User: The target is a PROP1-like PPR domain-containing protein from Hologalegina, possibly just one domain of it.

Target sequence: MRMLASGVSPNAYTYAVLIRVLVKDAKFLKDAKEYVLEMMDKGMRPNAETYTAVFKGLVREEKLDEAVQLLEQMKAKGFVPDEKAVGEVLADKRGSVFRNVMNILFGN

Starting nanobody, numbered sequentially along the chain: DVQLQESGGGLVQAGGSLRLSCAASGSIDSGYPTGWWRQAPGKEREFVARIDFTLSTSLADSVKGRFTISIDSAENTLALQMNRLKPEDTAVYYCFAVRLALYWGQGTQVTVSS

Here is the predicted structure of the unmutated complex.
Amino acid sequence: MRMLASGVSPNAYTYAVLIRVLVKDAKFLKDAKEYVLEMMDKGMRPNAETYTAVFKGLVREEKLDEAVQLLEQMKAKGFVPDEKAVGEVLADKRGSVFRNVMNILFGN
Amino acid sequence: DVQLQESGGGLVQAGGSLRLSCAASGSIDSGYPTGWWRQAPGKEREFVARIDFTLSTSLADSVKGRFTISIDSAENTLALQMNRLKPEDTAVYYCFAVRLALYWGQGTQVTVSS
């Protein structure tokens, strides 16, 4: 189906722009998460800037369960998020809180 | 930028129906998400329904089976058909659209009396 007003089919750049807009608002973090997964279902691979923005937003809003779910869903679709890239965007807490969040996401 | 204007709110008896419309200053296209959130007195704004660039729709669990979201391309409007209304649906309903930013309408009041 052709998208008349947008003029183009969604590509990885379109998803990246959309996701960056959505993560700024706590009300749309679930939608941003879903769009990362949707782009992967369509065969696109999110870049680090895109998926780390979603993880940062989820942790900011204390939605660690959703962050874990996103990580597991991305792995199930054949994509392992870069732990270092995620860690770099989450370094806004005291060290023990940061380590706990990173252990929840990547430990085990 | 996009300007959004809601209409169709009002007072309705429980069990009744109401149809909200959202007119946009630009084309409402299926390429970018558009939809509805609502805010009841003393509560946080909550998601109601969304339609996106794949024409896929998403509805909150509390309204599934009762509400339908659609785009009327001839009128360039987003619509929310609300059936079997309950007092807990009472809220200000806001339409939204996502382009290069997130845009909100001013809201339309829906009141469902028991």
């Amino acid at each position: 189906m052709r998208m008349l007003a947008s003029g183009v089919s969604p590509n990885a750049y379109t998803y990246a722009v959309l996701i960056r807009v959505l993560v700024k608002d706590a009300k749309f973090l679930k939608d941003a998460k879903e769009y990362v997964l949707e782009m992967m279902d369509k065969g696109m691979r999110p870049n680090a800037e895109t998926y780390t923005a979603v993880f940062k937003g989820l942790v900011r809003e204390e939605k660690l369960d959703e962050a874990v779910q996103l990580l597991e869903q991305m792995k199930a679709k054949g994509f392992v998020p870069d732990e270092k890239a995620v860690g770099e965007v989450l370094a806004d807490k005291r060290g023990s809180v940061f380590r706990n969040v990173m252990n929840i996401l990547f430990g085990n | 930028d996009v300007q959004l204007q809601e209409s169709g709110g009002g007072l309705v008896q429980a069990g009744g129906s109401l149809r909200l419309s959202c007119a946009a200053s630009g084309s409402i296209d299926s390429g970018y998400p558009t939809g509805w959130w609502r805010q009841a007195p003393g509560k946080e704004r909550e998601f109601v329904a969304r339609i996106d660039f794949t024409l896929s729709t998403s509805l909150a669990d509390s309204v599934k089976g009762r509400f339908t979201i659609s785009i009327d391309s001839a009128e360039n409007t987003l619509a929310l058909q609300m059936n079997r209304l309950k007092p807990e649906d009472t809220a200000v309903y806001y339409c939204f659209a996502v382009r290069l930013a997130l845009y909100w309408g001013q809201g339309t009041q829906v009141t469902v009396s028991s």

Model: All structures and binding effects discussed here are computed predictions rather than measurements.

User: The first round changes the nanobody with Ser30Arg in CDR1 and Phe53Arg in CDR2. What happens?

Model: The starting design has no reliable pose, so neither old residue has known contacts. The pair is predicted to weaken binding. The pose stays uncertain, leaving no structural explanation, and the start remains the baseline.

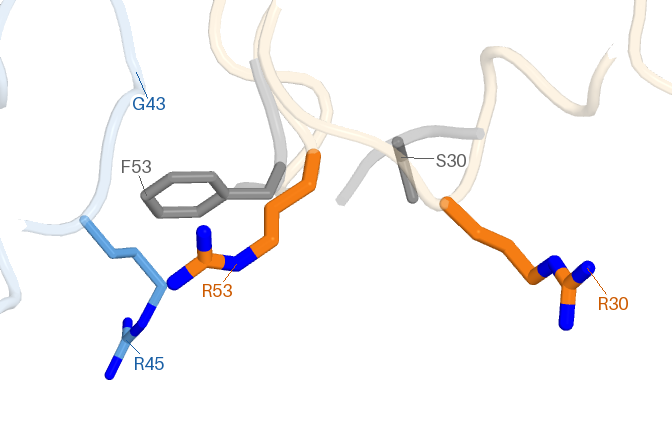
Ser30Arg and Phe53Arg with target Gly43 and Arg45, the old binder overlaid on the new pose, showing old side chains in gray, new ones in orange and target residues in blue. The close-ups each come from a single predicted structure, whose polar contacts are dashed; the text goes by what most predictions agree on, which may be fewer bonds.

User: What about Leu100Met and Ala101Trp in CDR3?

Model: Their original contacts are equally unknown. This variant is a poorer predicted binder, again without a trustworthy pose to show why. Both swaps are dropped.

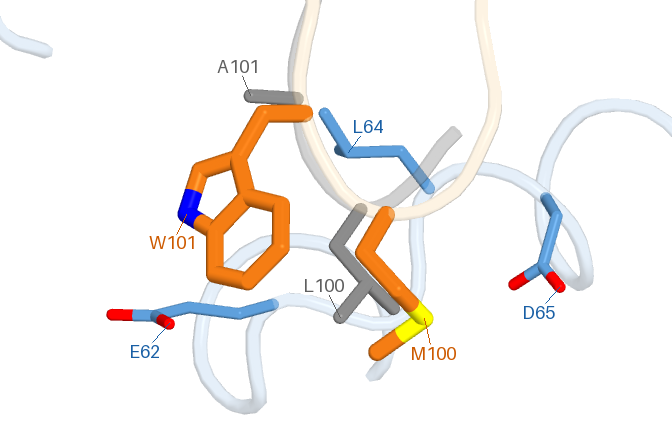
Leu100Met and Ala101Trp with target Glu62, Leu64 and Asp65, the old binder overlaid on the new pose.

User: And Ser58Lys in CDR2?

Model: The serine has no dependable placement against the target. With lysine, predicted affinity is higher. A defined pose emerges, in which Lys58 forms a salt bridge with Glu34 on a target helix. That attraction plausibly outweighs repulsion from the target's nearby Lys30. This becomes the baseline.

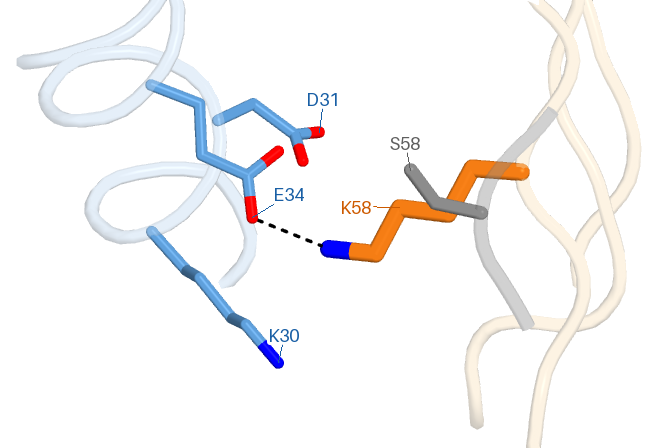
Ser58Lys with target Lys30, Asp31 and Glu34.

User: How does Tyr32Leu in CDR1 fare with Leu100Asn in CDR3?

Model: Tyr32 grazes target Leu4 and Thr14, while Leu100 brushes target Val17 and Val21. Computed binding goes up, and both swaps are kept. Leu32 now just reaches target Thr14, and Asn100 target Val21. Such faint contacts don't explain the gain, and neither swap can be credited alone.

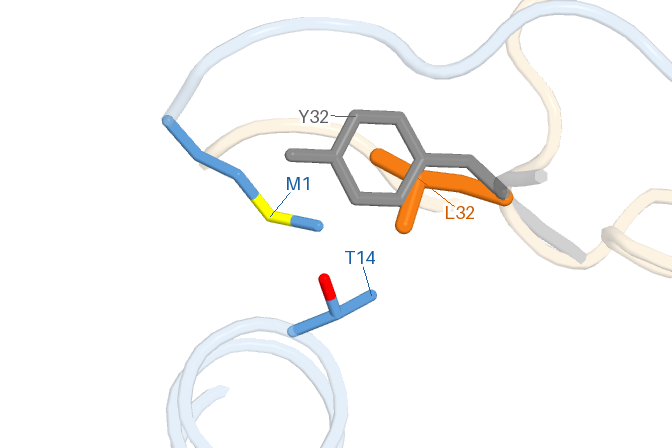
Tyr32Leu with target Met1 and Thr14.

User: What do Asp29Val and Gly31Thr do in CDR1?

Model: Asp29 has no lasting target contact, and Gly31 skims target Leu4. Together the swaps are predicted to diminish binding, so they are discarded. Neither new residue holds a contact, and the binder's Pro33 stops packing against target Tyr35. Two beta-branched residues, one replacing a flexible glycine, may constrain the loop unfavorably.

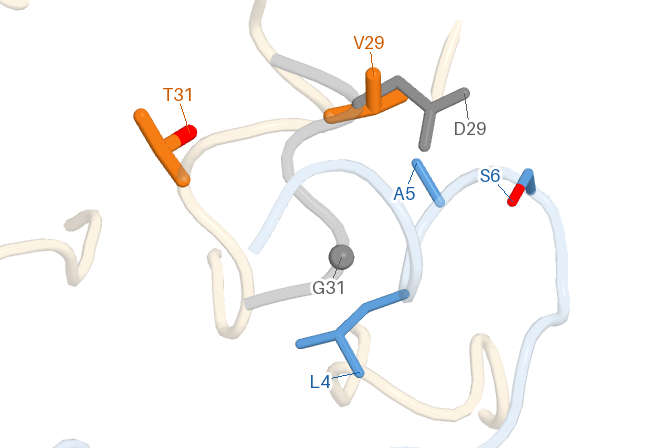
Asp29Val and Gly31Thr with target Leu4, Ala5 and Ser6.

User: Next come Phe53Val in CDR2 and Asn100Asp in CDR3.

Model: Phe53 lies against target Pro10, Thr14, Tyr15, Leu18 and Tyr35, while Asn100 grazes target Val21. Predicted affinity is about the same, and the baseline stands. Val53 retains only target Pro10 and Tyr15, and Asp100 still grazes Val21. The binder also loses Pro33's packing on target Tyr35 and the salt bridges from Arg50 and Lys58 to target Glu34. The contacts don't reveal why those losses cost so little.

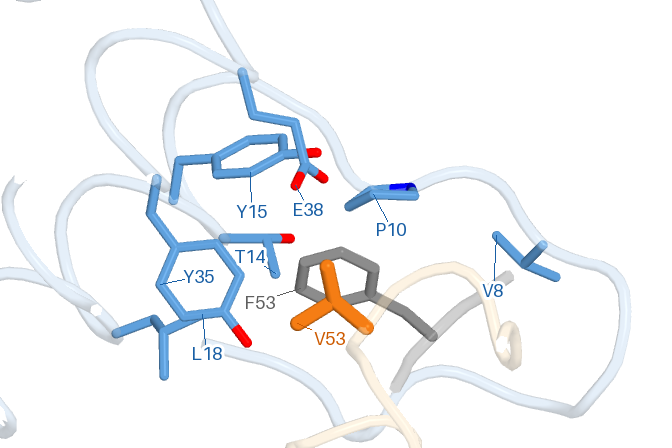
Phe53Val with target Pro10, Thr14, Tyr15, Leu18 and Tyr35.

User: What about Pro33Leu in CDR1?

Model: The proline rests on target Leu18 and Tyr35. Leucine is predicted to strengthen binding greatly, and joins the baseline. It keeps both contacts and adds target Leu22, while the neighboring binder residue Leu32 now packs against target Val17 and Leu18. The longer hydrophobic side chain probably fills this helical surface better, and removing proline's backbone restriction may let the loop settle closer.

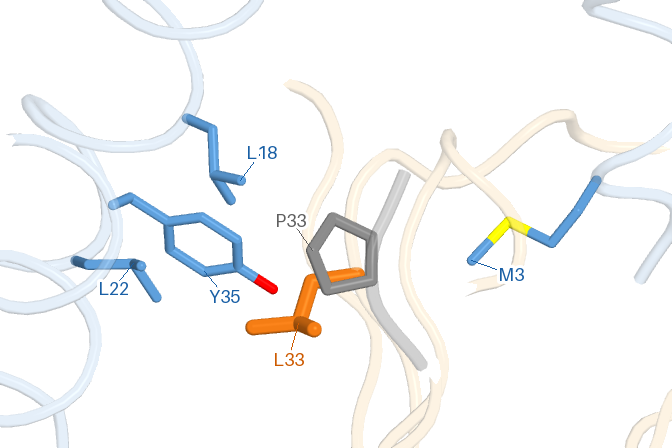
Pro33Leu with target Leu18, Leu22 and Tyr35.

User: Does Ala101Gly in CDR3 matter?

Model: Ala101 only brushes target Val21. Computed binding is essentially unchanged, so alanine stays. Glycine makes the same glancing contact, suggesting the methyl group contributes little.

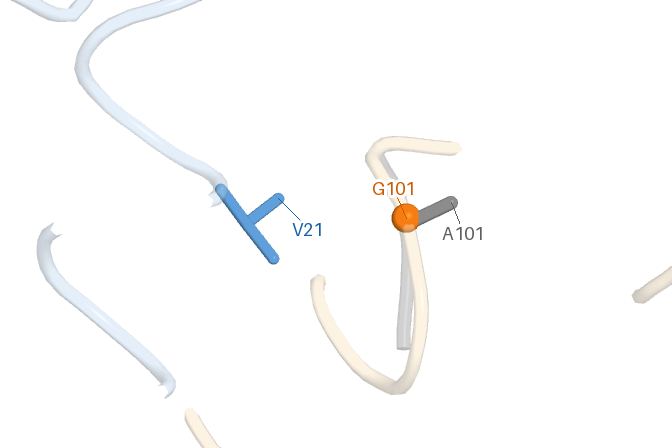
Ala101Gly with target Val21.

User: And Asp29Leu in CDR1?

Model: The aspartate makes no consistent contact. The variant is a comparable predicted binder and is not adopted. Leu29 just reaches target Arg2, probably burying too little surface to help.

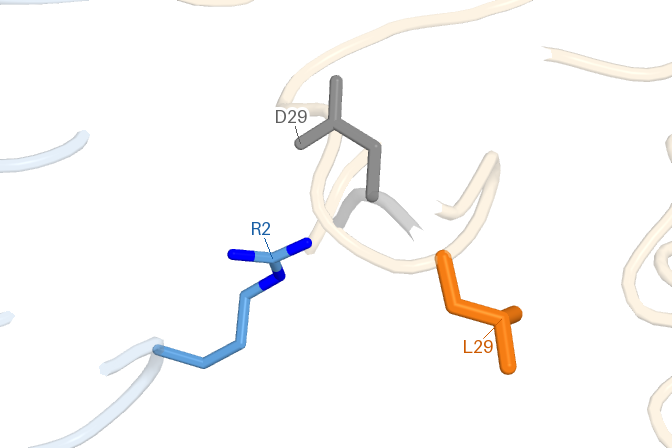
Asp29Leu with target Arg2, the old binder overlaid on the new pose.

User: How about Thr57Ile in CDR2?

Model: Thr57 does not engage the target. Predicted affinity holds roughly level, and threonine remains. Isoleucine finds no partner either, and the binder's Leu33 loses its packing on target Tyr35 without apparent cost.

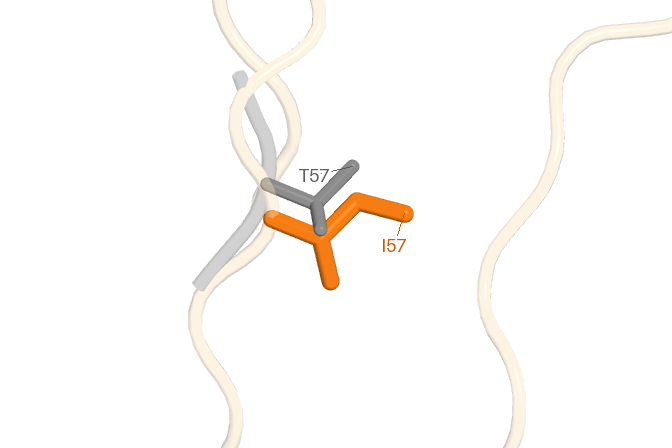
Thr57Ile, with no target residue near enough to draw.

User: What happens with Phe53Ser in CDR2?

Model: In the current baseline, Phe53 covers target Pro10, Thr14, Tyr15 and Leu18. Computed binding goes down, so phenylalanine stays. Ser53 touches only target Met3, and the binder's Asp52 stops packing on target Tyr35. New contacts from binder Arg50 to target Asp31 and binder Ile71 to target Leu4 don't compensate. Since valine was tolerated in an earlier pair, this patch seems to need hydrophobic cover, though not necessarily a ring.

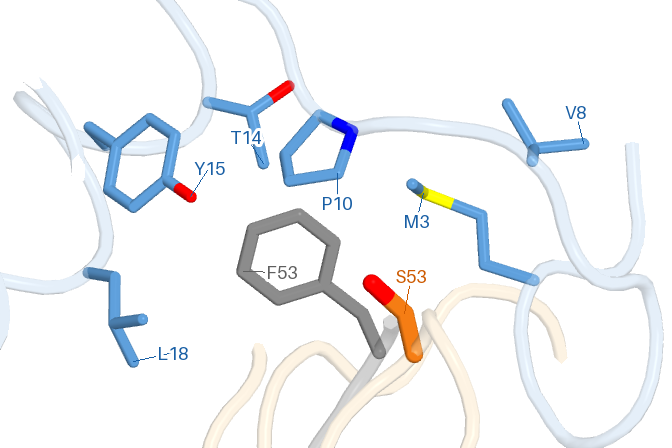
Phe53Ser with target Met3, Pro10, Thr14, Tyr15 and Leu18.

User: Now Leu32Trp with Thr34Val, both in CDR1?

Model: Leu32 sits against target Val17 and Leu18, whereas Thr34 has no stable contact. Predicted affinity is lower, and both swaps are rejected. The pose shifts, leaving Trp32 grazing target Leu4 and Val34 grazing target Met3. The binder's Val98 gains target Leu22, but Leu33 loses target Tyr35, and Arg50 loses its salt bridge to target Glu34 and hydrogen bond to Tyr35. Tryptophan may be too bulky here, although the valine could share responsibility.

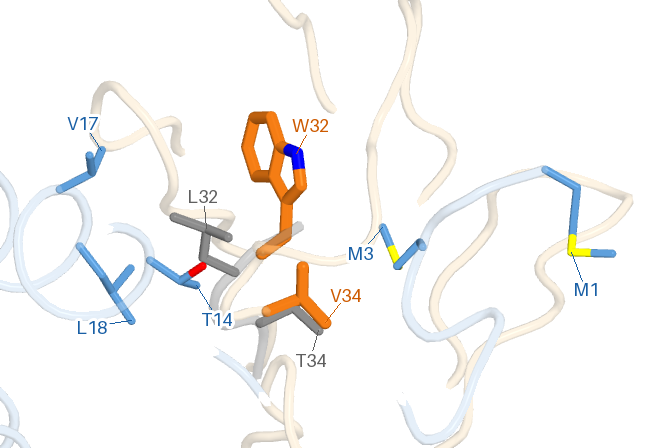
Leu32Trp and Thr34Val with target Met3, Thr14, Val17 and Leu18.

User: What of Thr54Tyr and Leu55Met in CDR2?

Model: Thr54 leans on target Pro10, and Leu55 has no persistent partner. Computed binding hardly moves, so the baseline holds. Tyr54 adds target Tyr15 and Lys42, while Met55 skims target Met1 and Arg2. These contacts may be too exposed to add much.

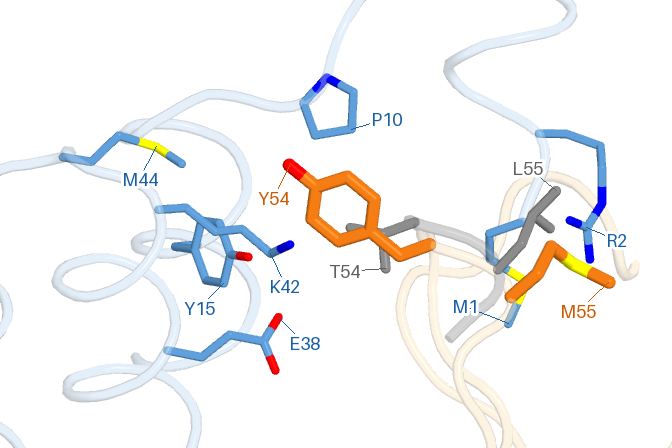
Thr54Tyr and Leu55Met with target Met1, Arg2, Pro10, Tyr15 and Lys42.

User: And Leu33Asp in CDR1 with Leu102Met in CDR3?

Model: Leu33 contacts target Leu18, Leu22 and Tyr35, and Leu102 contacts Asp25 and Phe28 in a target loop. The pair is predicted to weaken binding and is set aside. Asp33 hydrogen-bonds to target Tyr35 and still meets Leu18, but loses Leu22. Met102 keeps only target Phe28. The pose moves, breaking binder Arg50's salt bridge to target Glu34 and binder Asp52's hydrogen bond and packing with Tyr35. Burying a charge on a hydrophobic surface is a likely cost, though the methionine's effect isn't separated.

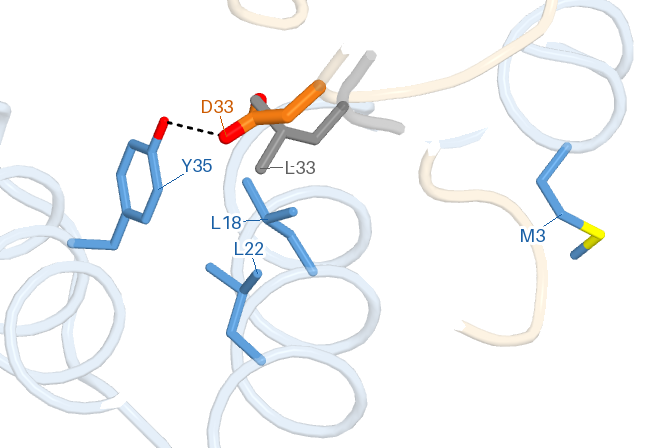
Leu33Asp with target Leu18, Leu22 and Tyr35.

User: What does Ser56Thr do in CDR2?

Model: Ser56 has no regular contact with the target. Predicted affinity stays much the same, and serine is retained. Threonine makes none either, so its extra methyl presumably has nothing to meet.

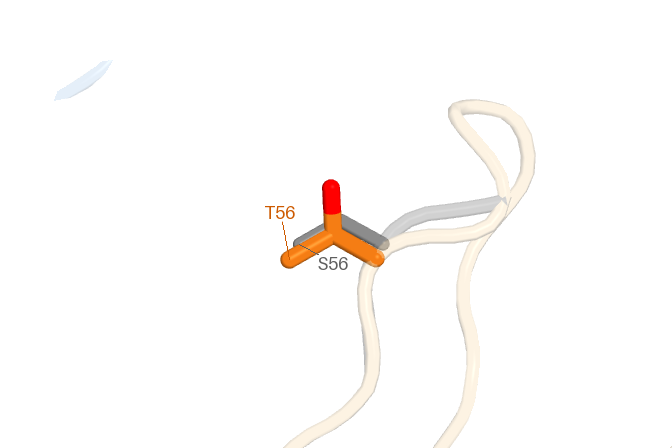
Ser56Thr, with no target residue within drawing range.

User: And Ser30Ala in CDR1?

Model: Ser30 holds no target contact. The swap is predicted to leave binding about where it was, and is not kept. Alanine also stays unengaged, suggesting the hydroxyl is dispensable.

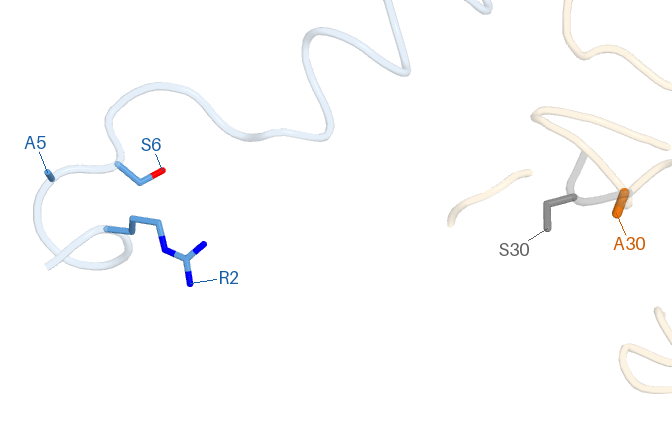
Ser30Ala with target Arg2, Ala5 and Ser6.

User: Which design comes out best overall?

Model: The one carrying Tyr32Leu, Pro33Leu, Ser58Lys and Leu100Asn. It is a far better predicted binder than the start, with a confidently modelled interface.

Final sequence: DVQLQESGGGLVQAGGSLRLSCAASGSIDSGLLTGWWRQAPGKEREFVARIDFTLSTKLADSVKGRFTISIDSAENTLALQMNRLKPEDTAVYYCFAVRNALYWGQGTQVTVSS

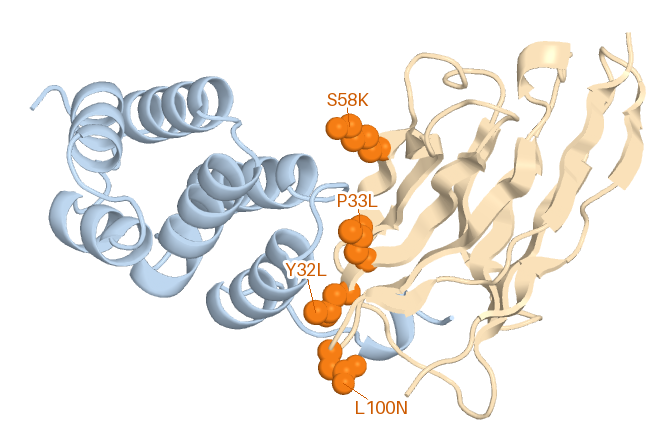
The whole final complex, with the target pale blue, the binder pale orange and side chains that differ from the start as orange spheres.

User: So what does this target want from a binder?

Model: The predictions favor hydrophobic coverage of its helical face. Binder Leu33 sits on target Leu18, Leu22 and Tyr35, and gives the clearest gain from a single swap. Binder Leu32 and Val98 extend that cover over target Val17, Leu18 and Val21, while position 53 suits a nonpolar side chain against target Pro10 and Tyr15. Binder Trp37, Phe96, Leu102 and Trp104 surround target Phe28, though none is tested individually.

Alongside this packing, the models favor positive side chains: binder Lys58 pairs with target Glu34, and Arg50 with both Asp31 and Glu34. Binder Arg50 and Asp52 also hydrogen-bond to target Tyr35.

The predictions argue against serine at binder position 53. More tentatively, because the swaps come in pairs, they disfavor negative charge at 33, a bulky ring at 32, and beta-branched residues at 29 and 31 together. Swaps at peripheral positions such as 30, 55, 56, 57 and 101 offer no predicted gain.